Nanobody design against a DUF1269 domain-containing protein

Target, a DUF1269 domain-containing protein: MVKVGPVEVIVCVFPQHAISQRVVEALRDAVQYGGVALIDVVLVSRKDPDSVMVTDLDDGLGPEWSELIIDPRPMILLSEADLNLVVQFVRSEETALVAVIEHRWARMLLQEVEHANGFTPLHARIPHDVTVRAFQADETAAS

Starting nanobody, numbered sequentially rather than by an antibody scheme: QVQLVESGGGLVQPGRSLRLSCAASGYVSRLWNSAWYRQAPGKQRELVASIVLENIINYADSVKGRFTISRDNGKNTVYLQMNSLKPEDTAVYYCNVRSKKYWGQGTQVTVSS

Predicted structure:
Amino acid sequence: MVKVGPVEVIVCVFPQHAISQRVVEALRDAVQYGGVALIDVVLVSRKDPDSVMVTDLDDGLGPEWSELIIDPRPMILLSEADLNLVVQFVRSEETALVAVIEHRWARMLLQEVEHANGFTPLHARIPHDVTVRAFQADETAAS
Amino acid sequence: QVQLVESGGGLVQPGRSLRLSCAASGYVSRLWNSAWYRQAPGKQRELVASIVLENIINYADSVKGRFTISRDNGKNTVYLQMNSLKPEDTAVYYCNVRSKKYWGQGTQVTVSS
């Protein structure tokens, strides 16, 4: 019986090739305290318009990334089509961090929903920027 | 561990075509970065064509319009279609995957009358 929670792909683009230590630490904290597991990491870098590089765990991302992925899944969830979309956001001298995250906190909830003969007809995600704009609009209307 | 076997080289007359194949075996998921290099006697190894994520393709200027790189994910195989071959294309052709991490043994291409 495969027990896995919902999986999310998050893409962050940075104006330099190195990923800051603070970003790595934020992911470490999410894994340690946030009820998530980091399943996979891929870096997409562009040196110039014609020079793109994809680096993953098999290419040796370094110990800071390998230590974060302590329970890797045998399934490969990122497709070439997914990464081709990411490439479109990456300009020269930029790097995208592509993180595949399992929401482990939801695993137990969904198991108990199934145990109770329930089902989950809706799972929706509201993007961060949409949420921020909604809160800002609400504050303006309340004034 | 990835093992690469090139094939399809040979002796051909100018203007003819060859298709090189590079079959990958072993642990082969995620062959995102693949390339063909070539090395003529007494010269440095040079990039001929590269393919990243099936869609990001680059060619050396000397082969643009004549050579085509492609990949068949179902067969874990990278191809180089070489049309309108010239004597200056004579070289040992090497398959490379994973950004220079894995190399084949090479296959000889000789273009001469």

All structures and effects described here are predictions from a model, and real binding may differ.

The first candidate carries W32R, N33F, E54H and K101Y. Binder Trp32 rests against target Val54, Glu80 and Leu83 and hydrogen-bonds to Asp56. Binder Asn33 and Lys101 bond to the target backbone at Val54 and Asp58 respectively, and binder Glu54 sits against the like-charged target Glu80. The predicted effect is negative. No reliable pose emerges, possibly because arginine cannot replace tryptophan's broad nonpolar face, though any of the four could be responsible.

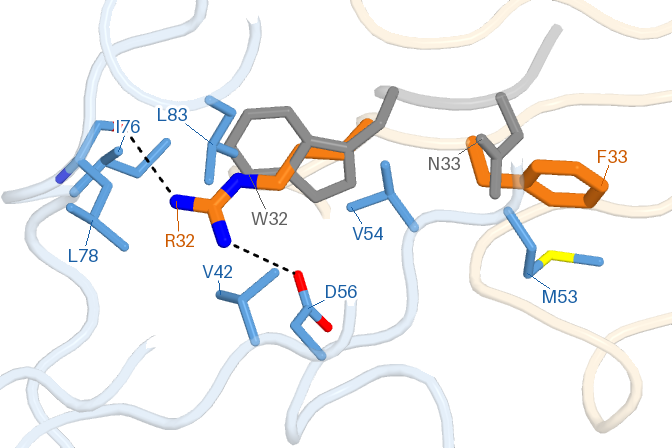
W32R and N33F near target Val54, Asp56 and Leu83, with old side chains gray, new ones orange and target residues blue. These views use one predicted model apiece and draw its polar contacts as dashes; the description keeps to bonds found in a majority of the models.

R30I and L53R replace binder Arg30, which forms salt bridges with target Asp40 and Asp56, and binder Leu53, which lies against target Val54, Glu80, Leu83 and Asn84. The predicted effect is strongly negative. The binder's placement becomes uncertain, plausibly because it loses two salt bridges and brings a charge onto a partly hydrophobic patch.

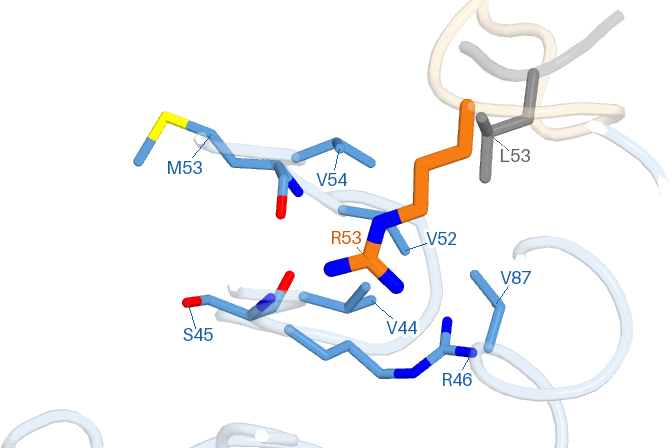
L53R laid onto the earlier design's pose, near target Val52, Val54 and Val87.

Y27E and L53V change binder Tyr27, which leans on target Asp58, and the same leucine. Here the predicted effect is neutral, and the starting design remains the running best. Glu27 puts a like charge near target Asp58, while Val53 keeps only target Glu80 and Asn84. A smaller aliphatic side chain seems tolerable at binder position 53.

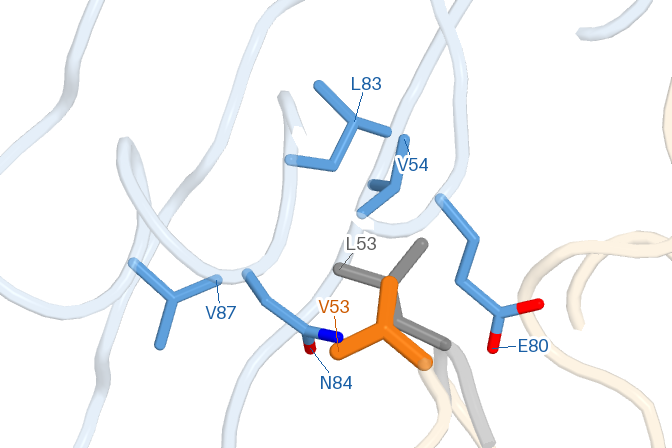
L53V beside target Val54, Glu80, Leu83 and Asn84.

I56Y and R98K alter binder Ile56, which touches target Val52 and Val87, and binder Arg98, which pairs with target Asp56, Asp58 and Asp59. The predicted effect is positive, and this candidate becomes the running best. Tyr56 meets the same valines, perhaps covering them more fully, and Lys98 keeps the bridges to target Asp56 and Asp59. Binder Tyr27 also gains target Pro74, while binder Leu53 loses target Asn84. Neither replacement is tested alone.

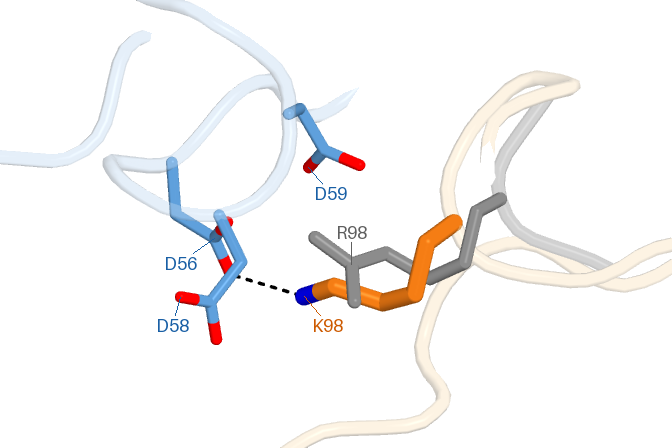
R98K beside target Asp56, Asp58 and Asp59.

On that background, Y27H and L53N replace the tyrosine on target Pro74 and the leucine on target Val54 and Leu83. A strongly negative effect is predicted. The model finds no dependable pose, and a likely cause is that polar asparagine suits those nonpolar side chains poorly.

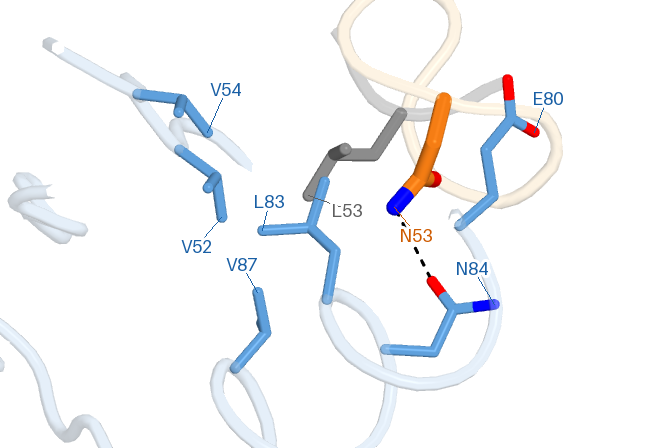
L53N among target Val54, Glu80, Leu83 and Asn84.

Y27F, R30I, L53H and N55Q change the same tyrosine and leucine, the salt-bridging binder Arg30, and binder Asn55, which grazes target Asn84. The predicted effect is strongly negative. There are no trustworthy contacts to read, but the loss of Arg30 and Leu53 together echoes the second candidate.

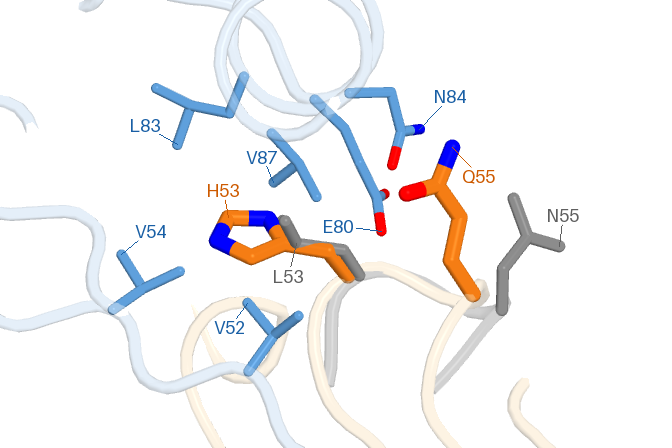
L53H and N55Q laid onto the earlier design's pose, near target Val54, Leu83 and Asn84.

Y27L and K98R remove the ring on target Pro74 and restore arginine where lysine bridges target Asp56 and Asp59. The effect is predicted to be neutral, so neither is kept. Leu27 makes no lasting contact, and Arg98 regains the bridge to target Asp58. Either cation appears to serve, which hints that Tyr56 drove the earlier gain.

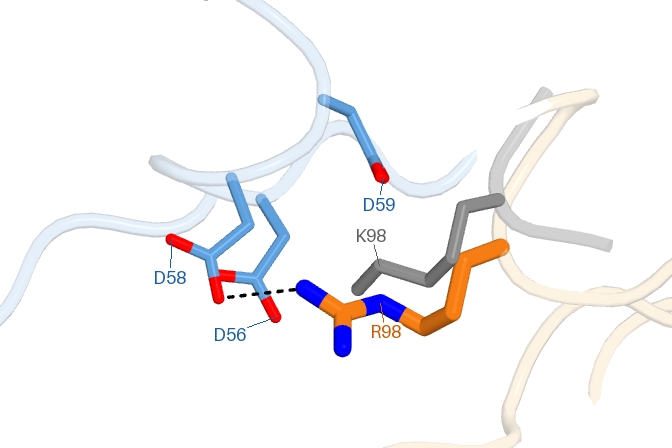
K98R beside target Asp56, Asp58 and Asp59.

R30S and E54M replace the arginine paired with target Asp40 and Asp56 and the glutamate that touches target Glu80 and makes a backbone hydrogen bond with it. The predicted effect is negative. Ser30 has no stable partner, Met54 only brushes target Glu80, and binder Lys98 loses its bridge to target Asp59. The missing salt bridges probably outweigh any relief of repulsion.

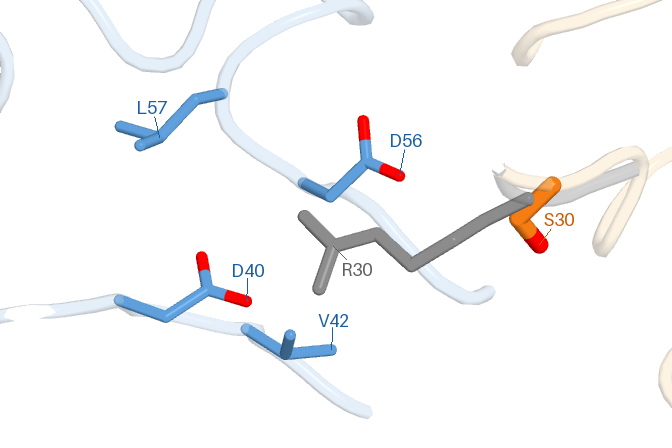
R30S near target Asp40 and Asp56.

V52Y, L53Y, K98Y and K101N span two binder loops. In CDR2, Val52 touches the target's own Val52, and Leu53 touches target Val54 and Leu83. In CDR3, the two lysines engage target Asp56, Asp58 and Asp59. For this candidate the predicted effect is strongly negative. The pose is unresolved, perhaps because two rings crowd the hydrophobic patch while the acidic stretch loses two positive partners.

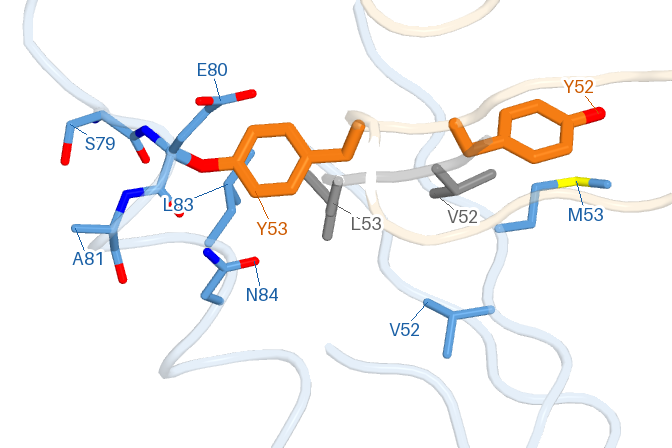
L53Y and V52Y near target Val52, Glu80 and Leu83.

Y27Q, W32L, N33D and V52L change the binder residues that meet, in order, target Pro74, Val54 with Leu83, the Val54 backbone, and Val52. The predicted effect is strongly negative. The binder cannot be placed with confidence, and losing the large Trp32 ring is one plausible reason.

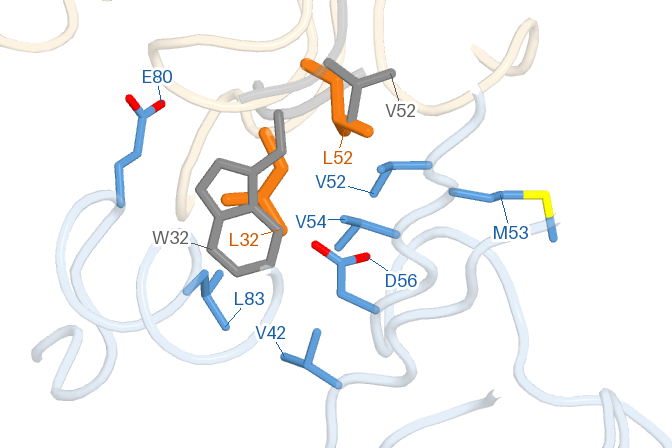
W32L and V52L near target Val52, Val54 and Leu83.

L53P and K101R replace the leucine on target Val54 and Leu83 and the lysine bonded to the backbone of target Asp58. The pair has a strongly negative predicted effect, with no settled pose. Proline is the likelier cause, since it restricts the loop's backbone, whereas arginine preserves the lysine's charge.

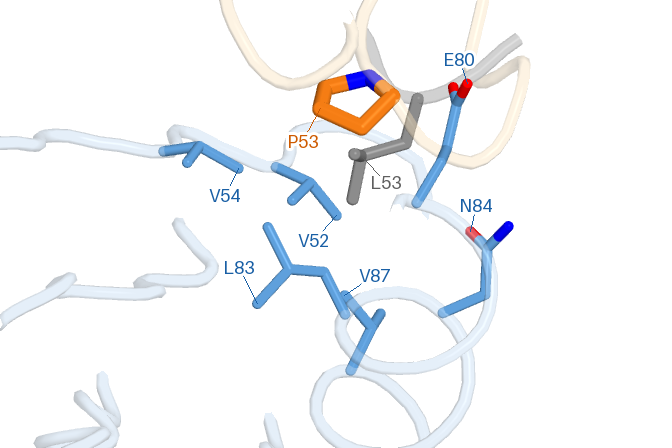
L53P laid onto the earlier design's pose, near target Val54 and Leu83.

N55D and N58Q alter binder asparagines that lightly touch target Asn84 and Ser51 respectively. The predicted effect is neutral, and the running best stands. Asp55 holds no contact, while Gln58 rests on target Ser51 and bonds to the backbone of Asp50. Binder Tyr27 leaves target Pro74, so small gains and losses may cancel.

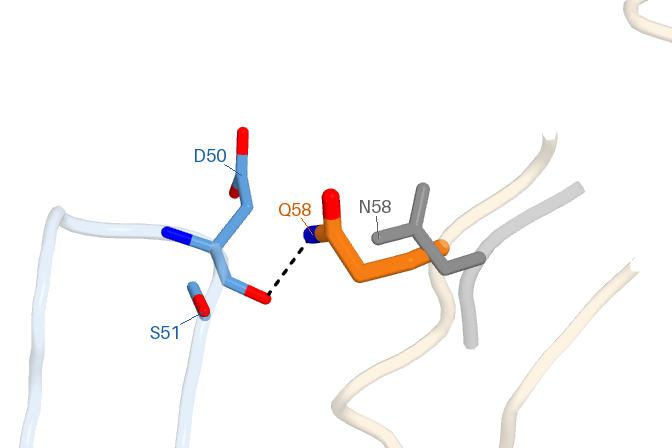
N58Q beside target Asp50 and Ser51.

E54R and K98N reverse the binder charge next to target Glu80 and remove the one bridging target Asp56 and Asp59. This too is predicted to be neutral and is not kept. Arg54 forms a salt bridge with target Glu80, while Asn98 merely touches target Asp59. The new bridge may offset those lost, although several other contacts also shift.

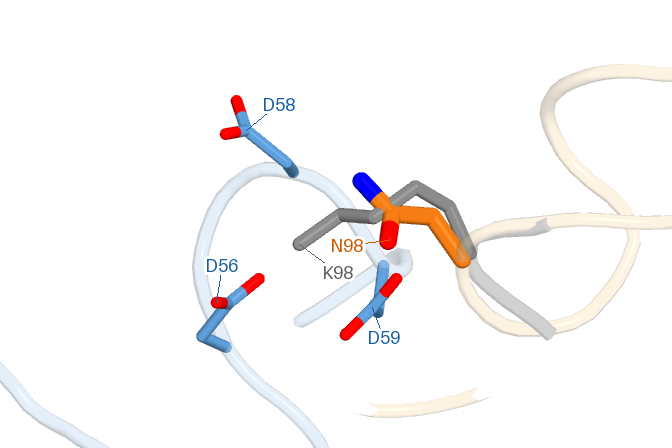
K98N beside target Asp56, Asp58 and Asp59.

N33D and S99N replace binder Asn33, bonded to the backbone of target Val54, and binder Ser99, which skims target Val54 and Asp59. The predicted effect is strongly positive, giving a new running best. Asn99 takes over the backbone bond and lies against target Met53. Binder Arg30 gains a bridge to target Asp58, and binder Leu53 and Asn55 gain hydrogen bonds to target Asn84. Asp33 sits near the like-charged target Asp59, so Asn99 looks the more helpful change, but the two are not separated.

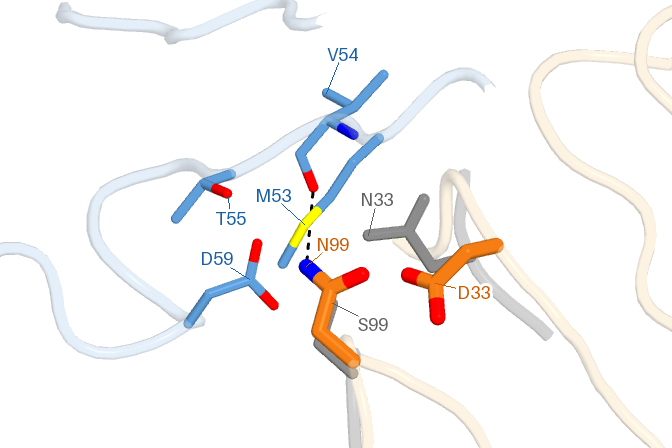
S99N and N33D near target Met53, Val54 and Asp59.

Y27R, L31I, S34A and E54G change binder Tyr27, now against target Asp58, binder Leu31 and Glu54, both near target Glu80, and binder Ser34, which has no regular contact. The predicted effect is positive, and all four enter the running best. Arg27 forms a salt bridge with target Asp58, Gly54 removes a negative charge beside target Glu80, and Ile31 and Ala34 make no persistent contact. Better charge matching is the likely explanation.

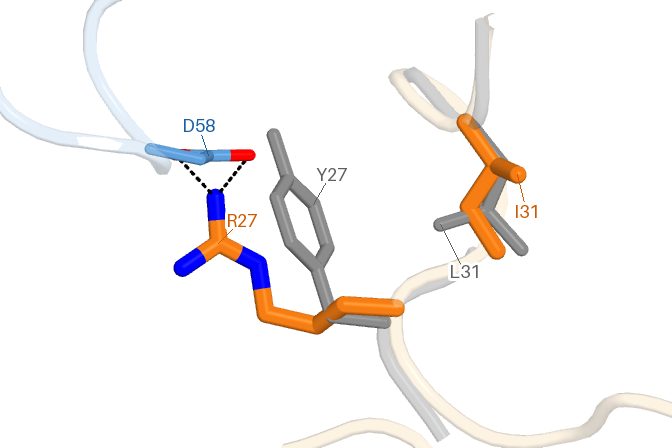
Y27R and L31I, shown with target Asp58.

R30A, V52Y, L53T and N58D replace the arginine bridging target Asp40 and Asp56, the valine and leucine on the target's hydrophobic patch, and the asparagine bonded to the backbone of target Asp50. The predicted effect is strongly negative. No convincing pose remains, which may reflect lost salt bridges, disturbed packing and a new acid beside target Asp50.

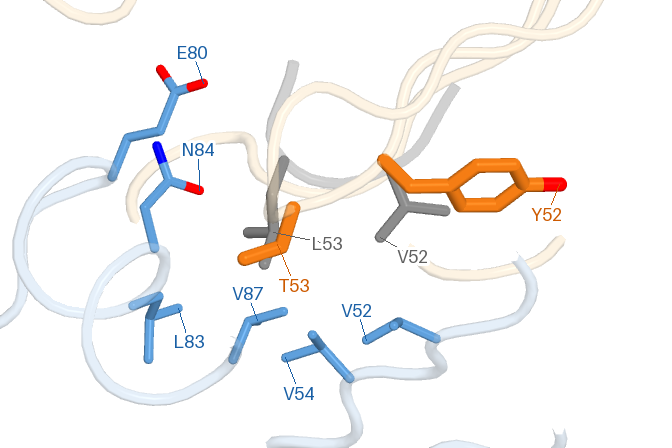
L53T and V52Y near target Val52, Val54 and Leu83.

The best design overall carries Y27R, L31I, N33D, S34A, E54G, I56Y, R98K and S99N. Their combined predicted effect is strongly positive relative to the start, and the interface is modelled with confidence.

Final nanobody: QVQLVESGGGLVQPGRSLRLSCAASGRVSRIWDAAWYRQAPGKQRELVASIVLGNYINYADSVKGRFTISRDNGKNTVYLQMNSLKPEDTAVYYCNVKNKKYWGQGTQVTVSS

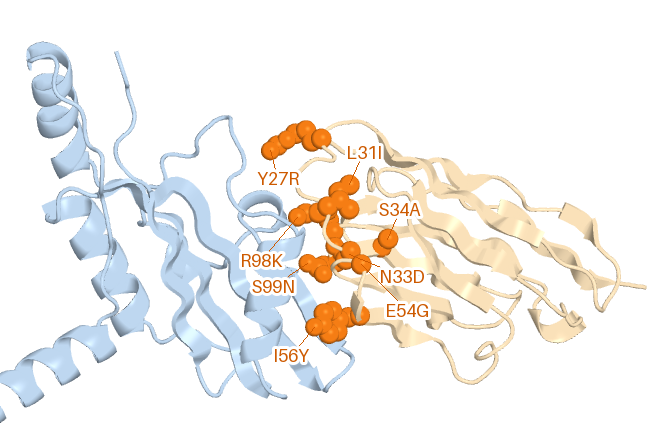
The whole final complex, with the target pale blue, the binder pale orange and side chains that differ from the start as orange spheres.

The predictions favor positive charge facing the target's Asp40, Asp56, Asp58 and Asp59, supplied by binder Arg27, Arg30, Lys98 and Lys101. Every candidate lacking Arg30 fares worse, whereas binder positions 27 and 98 are more forgiving. Over target Val52, Val54, Leu83 and Val87, they favor aromatic rings at binder positions 32 and 56 and modest aliphatic side chains at 52 and 53. Binder asparagines at 55, 58 and 99 add hydrogen bonds, and framework Arg71 pairs with target Glu80, beside which binder position 54 needs no acid.

Because replacements always come in groups, advice on single positions is an inference. With that limit, the predictions argue against removing binder Arg30 or Trp32, enlarging binder Val52, or putting a polar, charged, aromatic or proline residue at binder position 53.